User: What surface does this nanobody cover on the bacterial chemotaxis protein CheE?

Target: MTVITHNRRRSRLSTLVDQPGGVSVGVALNQARANLAGLESRSREIIQEQVTALAAMPAPVGVDETALDKAYAHASAVIDAAGPFELNDLCAAAANLCDLIDAAPEGRSFDWRVVTVHAQALRLLLTLPAEAADARAKVLDSLKDVLKAKVPGAGEPEA

Starting nanobody: EVQLVESGGGLVQPGGSLRLSCAASRFKLSRNYMFWVRQAPGKGLEWVSEIGPLTDDTKYPDSVKGRFTISRDNAKNTLYLQMNSLRPEDTAVYYCGAIKVRWINGVLWVTPGYRGQGTLVTVSS

The predicted pose of the binder on its target:
Amino acid sequence: MTVITHNRRRSRLSTLVDQPGGVSVGVALNQARANLAGLESRSREIIQEQVTALAAMPAPVGVDETALDKAYAHASAVIDAAGPFELNDLCAAAANLCDLIDAAPEGRSFDWRVVTVHAQALRLLLTLPAEAADARAKVLDSLKDVLKAKVPGAGEPEA
Amino acid sequence: EVQLVESGGGLVQPGGSLRLSCAASRFKLSRNYMFWVRQAPGKGLEWVSEIGPLTDDTKYPDSVKGRFTISRDNAKNTLYLQMNSLRPEDTAVYYCGAIKVRWINGVLWVTPGYRGQGTLVTVSS
Repeated sequence: MTVITHNRRRSRLSTLVDQPGGVSVGVALNQARANLAGLESRSREIIQEQVTALAAMPAPVGVDETALDKAYAHASAVIDAAGPFELNDLCAAAANLCDLIDAAPEGRSFDWRVVTVHAQALRLLLTLPAEAADARAKVLDSLKDVLKAKVPGAGEPEA
Repeated sequence: EVQLVESGGGLVQPGGSLRLSCAASRFKLSRNYMFWVRQAPGKGLEWVSEIGPLTDDTKYPDSVKGRFTISRDNAKNTLYLQMNSLRPEDTAVYYCGAIKVRWINGVLWVTPGYRGQGTLVTVSS
């Protein structure tokens, strides 16, 4: 099986791929691809479970890196289940939360309303009809605005 | 600002063991694919081991499988490579690295990666 790596323009991703002597990015991509279940309906069930678990998390008091790690894991699982089946709105919304968590300063409490808003947006995206493109775009735009407000320069296309 | 710092290299006799460490700052190891690569004198980079994000999934090439073990301690934000039954051909500078792999618009992308400065392992009599 051949693993194909797609690099968006001149991103930092190429620092490992373009190095002399080669770093095999294909092993990492092979692991991601091997989790393609053949079953889109099972992927949608996994997404529902992860979004439900994310929404059920109690807001932590103070600094709680364990809670952030759990929220990140739920969002990451949504991306992994949605991506192979081109459920792109779910991927984008979950990635937005991952980027916000990754940008969070160490040793500071995280504004859990960010997690709540993303969980609610993910629930909405799961229930909206496929043809509701305007509503889906508005949901995604509102999440991107949160990212831009909290992390200047984040969310810009890397193409 | 983001740093990976390798340590634990040195001179060891064939058949011996070493444990390499890679301490990370300003990012979480648990959220990245972490890997070890090595560069033998006059050679290119060779992949040595990998551990996936959020899980214990590990992979090794045949040249080191059974002798090397990658692991991480998320509480210390540190990656390890336990090297046993070392051979002279294991002599190299060892680097740790981090990458993210993510689905974006139906395409699997490798996001920005990091690599440390390396630590020298010499296996010689």

Reply: It covers a mostly helical surface with acidic, arginine-rich and nonpolar patches. All structures and binding outcomes here are computed predictions, not measurements. Numbering runs sequentially along each chain rather than following an antibody scheme.

User: What does p.Arg102Tyr+p.Trp109Glu do in the binder's CDR3?

Reply: Arg102 forms a salt bridge with target Asp99 and lies against Ile79 and Ala95, while Trp109 touches target Asn7 and Arg8. The variant is predicted to weaken binding greatly. No reliable pose emerges; losing the charge pair may matter, but neither change is isolated.

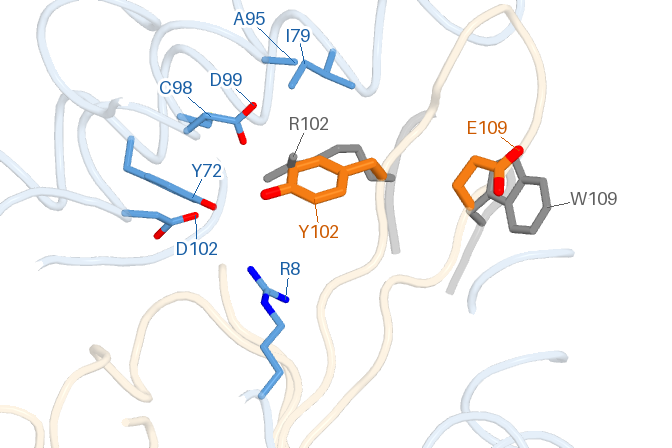
The changes p.Arg102Tyr+p.Trp109Glu near target Arg8 and Asp99, with old side chains gray, new ones orange and target residues blue. Each close-up shows one of several predicted models, with close polar atoms joined by dashes; some don't hold up in repeat predictions, and the text doesn't count them.

User: And p.Leu54Phe+p.Pro112Ser?

Reply: Leu54 in CDR2 touches target Ala73, and Pro112 in CDR3 touches target Arg12. The pair is expected to enhance affinity and is carried forward. In a shifted pose, Phe54 reaches target Tyr72 too, while Ser112 has no stable partner. Aromatic packing may help, though either change could be responsible.

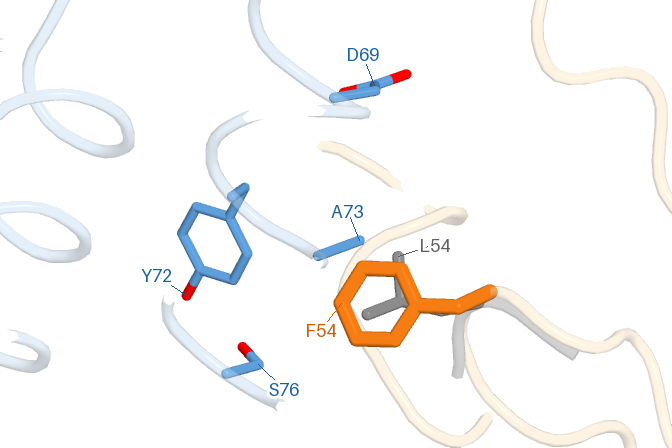
The change p.Leu54Phe beside target Tyr72 and Ala73.

User: What about p.Tyr33Asn+p.Trp109Ser?

Reply: Tyr33 in CDR1 now rests on target Val27, and Trp109 has no lasting contact. Predicted binding is essentially unchanged, so neither change is kept. The pose shifts and neither replacement engages the target, suggesting these rings contribute little at this stage.

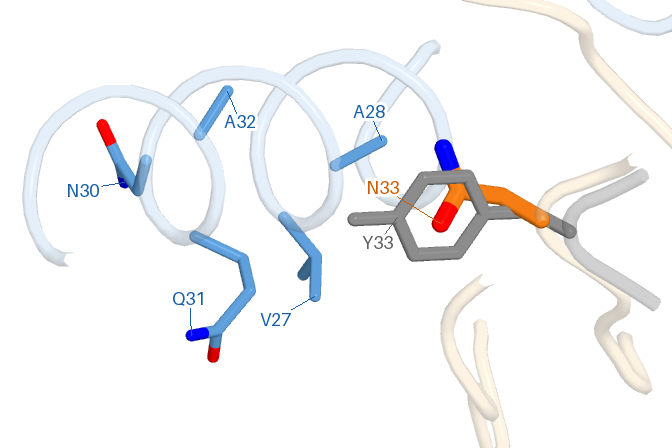
The change p.Tyr33Asn near target Val27 and Gln31.

User: How does p.Val101Ser+p.Arg102Asn fare?

Reply: Val101 in CDR3 grazes target Gln31, and Arg102 still pairs with target Asp99. The result is a large predicted loss, without a dependable pose. Short, neutral asparagine probably cannot replace arginine, although serine may contribute.

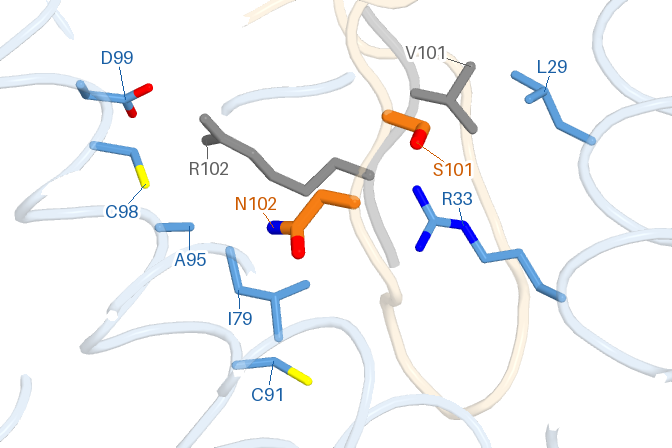
The changes p.Val101Ser+p.Arg102Asn near target Leu29, Ala95 and Asp99.

User: And p.Leu108Asn+p.Thr111Trp?

Reply: In CDR3, Leu108 brushes target Ala28 and Gln31, and Thr111 brushes target Arg10. The pair is expected to reduce affinity sharply. No convincing pose remains, which such light contacts do not explain.

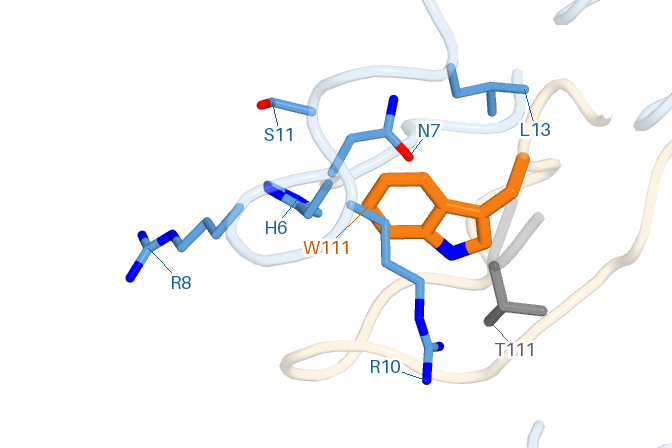
The change p.Thr111Trp, overlaid on the earlier pose, near target Arg10.

User: What happens with p.Arg31Trp?

Reply: Arg31 in CDR1 bridges target Asp69 and Asp102 and leans on Tyr72. The change is predicted to weaken binding greatly. In a shifted pose, Trp31 hydrogen-bonds to target Asp69 and touches Tyr72, Ile101 and Asp102. That packing apparently cannot replace a positive charge between acidic residues.

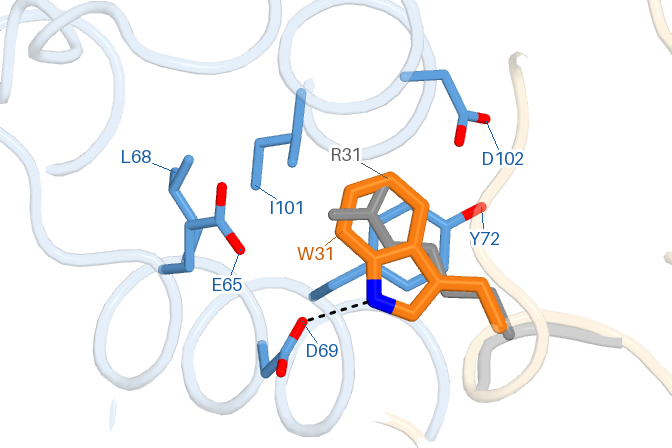
The change p.Arg31Trp among target Asp69, Tyr72 and Asp102.

User: And p.Val101Glu?

Reply: Valine only skims target Gln31. This change is predicted to strengthen binding and joins the best design so far. The nanobody adopts a different pose, where Glu101 forms salt bridges with target Arg8 and Arg12 and touches target Leu29. Matching that basic patch likely explains the gain.

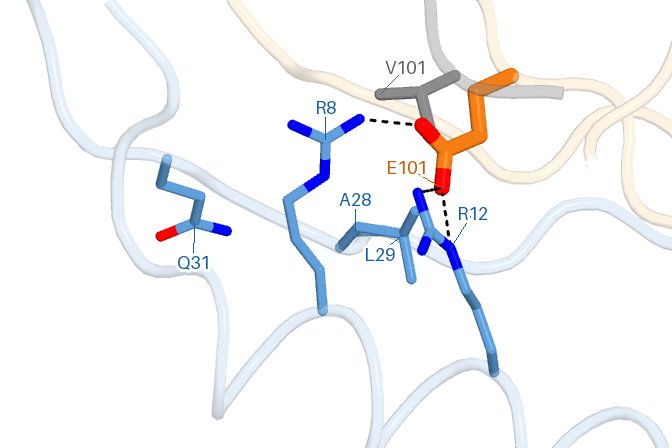
The change p.Val101Glu near target Arg8, Arg12 and Leu29.

User: What does p.Leu108Pro do?

Reply: Leu108 now lies against target Arg8, Leu29 and Asn30, with backbone hydrogen bonds to the latter two. A large predicted loss follows. Pro108 holds no stable contact, the pose shifts, and some framework packing disappears. Proline lacks an amide hydrogen, so it probably disrupts pairing with the target's strand.

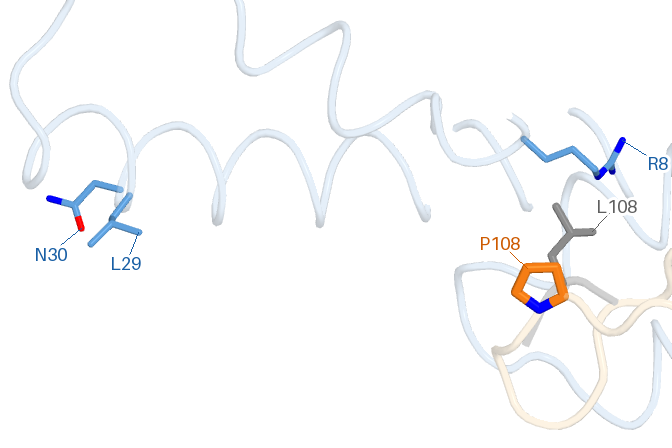
The change p.Leu108Pro beside target Arg8, Leu29 and Asn30.

User: And p.Asn105Asp?

Reply: Asn105 in CDR3 hardly reaches target Asn88. Expected affinity stays about level, and asparagine is retained. Aspartate makes the same marginal contact, suggesting the added charge matters little here.

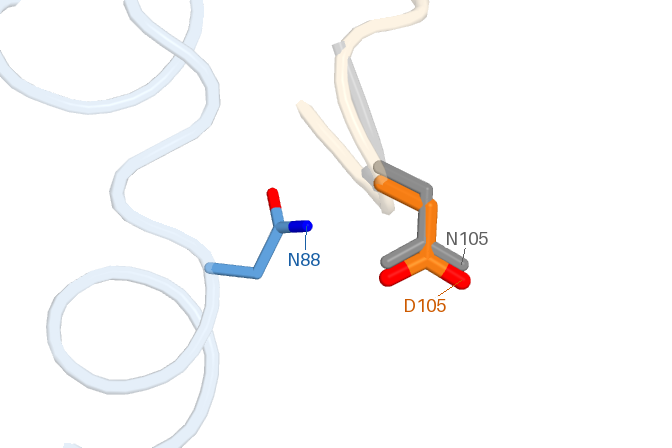
The change p.Asn105Asp beside target Asn88.

User: What about p.Arg102Tyr alone?

Reply: Arg102 contacts target Ala95 and pairs with Asp99. Tyrosine is expected to reduce affinity sharply, leaving no trustworthy pose. This isolates position 102 and suggests that its salt bridge is central, consistent with both earlier variants that replace it.

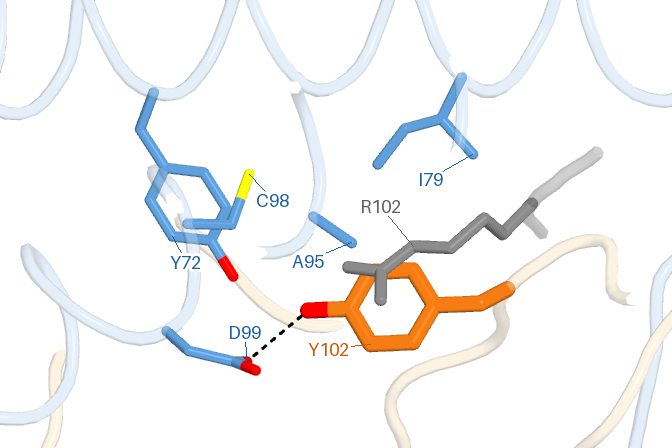
The change p.Arg102Tyr near target Ala95 and Asp99.

User: How does p.Leu108Tyr+p.Trp109Thr fare?

Reply: Leu108 pairs with target Leu29 and Asn30, while Trp109 now covers target Gly26, Val27 and Ala28. The variant is predicted to weaken binding severely. No reliable pose results. Tyrosine may crowd the strand or threonine may cover too little; their effects cannot be separated.

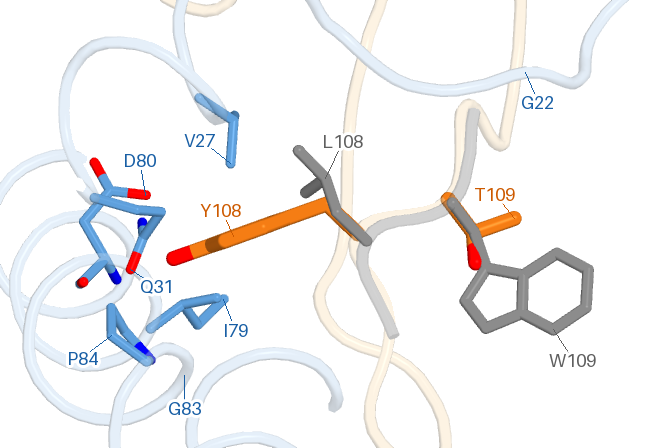
The changes p.Leu108Tyr+p.Trp109Thr with target Val27, Gln31 and Ile79.

User: And p.Lys100Trp?

Reply: Lys100 in CDR3 forms a salt bridge with target Asp102 and a hydrogen bond with Tyr72. The predicted loss is large. Trp100 finds no steady partner, and the shifted binder loses packing against target Arg12 and Val17. The acidic patch seems to need this flexible, positive side chain.

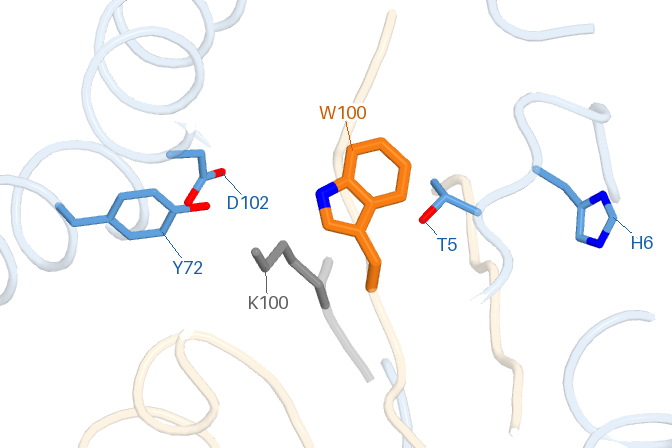
The change p.Lys100Trp near target Tyr72 and Asp102.

User: What does p.Arg31Trp do with binder Glu101 present?

Reply: Arg31 still bridges target Asp69 and Asp102 beside Tyr72. The change is expected to reduce affinity, though less severely than before. Tryptophan makes the same contacts as last time, and binder Arg115 loses its hydrogen bond to target Leu16. The missing salt bridges remain the likely cause.

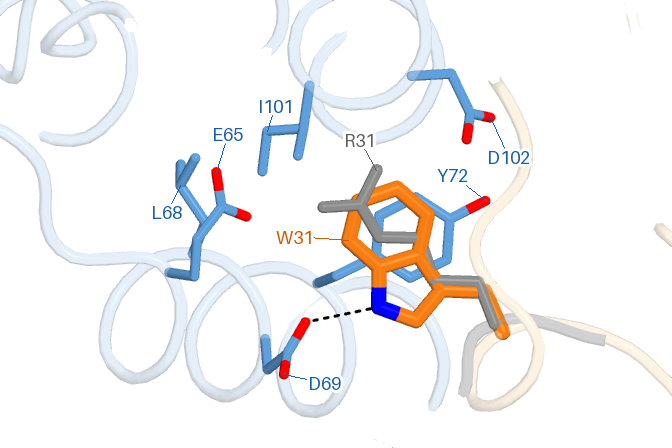
The change p.Arg31Trp beside target Asp69, Ile101 and Asp102.

User: And p.Phe54Trp+p.Trp109Phe?

Reply: Phe54 rests on target Tyr72, Ala73 and Ser76, and Trp109 spans target Gly26 to Ala28. This is a predicted loss. Trp54 misses target Ser76, Phe109 misses target Val27, and binder Arg115 releases target Leu16. Ring shape may matter, though neither change can be singled out.

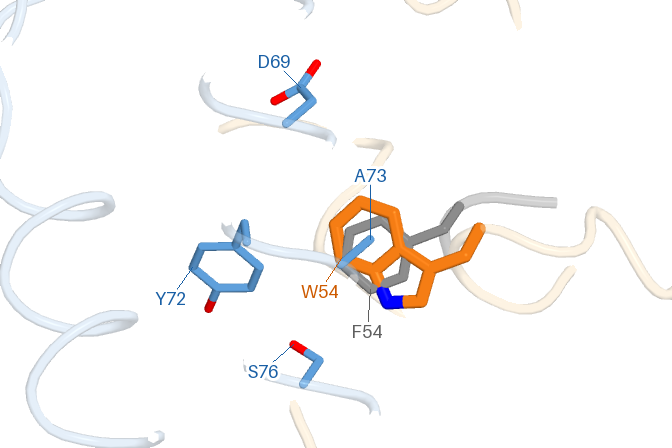
The change p.Phe54Trp near target Tyr72, Ala73 and Ser76.

User: What about p.Leu29Ile+p.Thr111Ile?

Reply: The binder's Leu29, in CDR1, has no persistent contact, and Thr111 grazes target Ser24 and Val25. The pair is predicted to strengthen binding and is kept. Ile29 still lacks a partner and Ile111 only brushes target Val25, but binder Ser30 and Phe54 gain contacts with target Asp69. The effect may be indirect, through loop positioning.

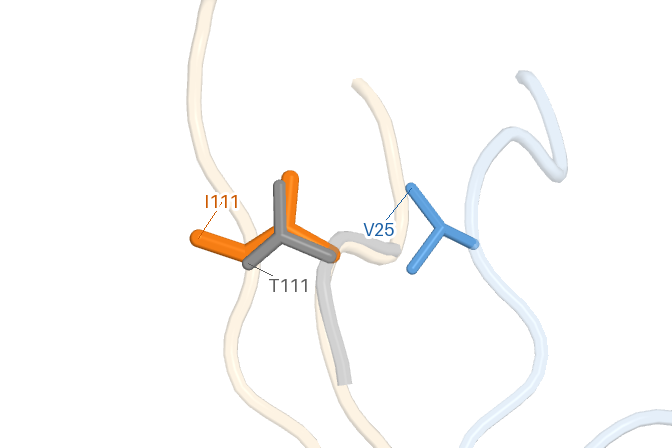
The change p.Thr111Ile beside target Val25.

User: Which design ranks highest overall?

Reply: The one carrying p.Leu29Ile+p.Leu54Phe+p.Val101Glu+p.Thr111Ile+p.Pro112Ser, with a large predicted gain over the start and a confidently modelled interface.

Its sequence: EVQLVESGGGLVQPGGSLRLSCAASRFKISRNYMFWVRQAPGKGLEWVSEIGPFTDDTKYPDSVKGRFTISRDNAKNTLYLQMNSLRPEDTAVYYCGAIKERWINGVLWVISGYRGQGTLVTVSS

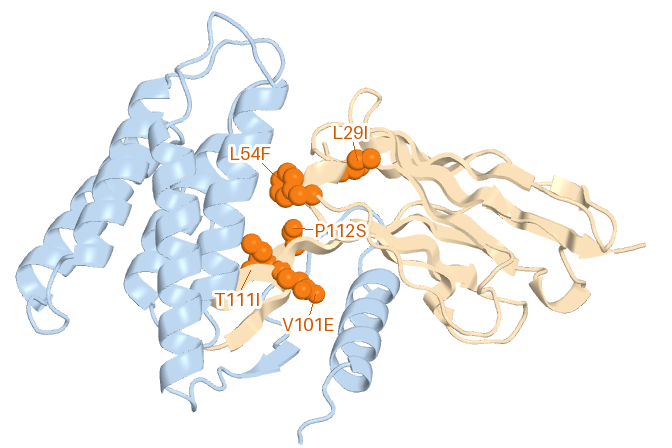
The whole final complex, with target pale blue, binder pale orange and side chains that differ from the start as orange spheres.

User: What does this target want from a binder?

Reply: The predictions favor complementary charge on two patches. Positive binder residues Arg31, Lys100 and Arg102 meet the acidic patch of target Asp69, Asp99 and Asp102. Negative binder Glu101 meets target Arg8 and Arg12.

They also favor an extended CDR3 whose backbone, at Gly106, Leu108 and Val110, pairs with the target between Val27 and Ala32. Hydrophobic packing comes from binder Phe54, Leu108 and Trp109, although the evidence for those side chains rests mostly on paired changes. Binder Trp103 also packs broadly but is never varied, while position 105 accepts asparagine or aspartate.

The predictions argue against trading the positive residues for aromatic bulk, putting proline in the paired backbone, or assuming that one aromatic ring can stand in for another.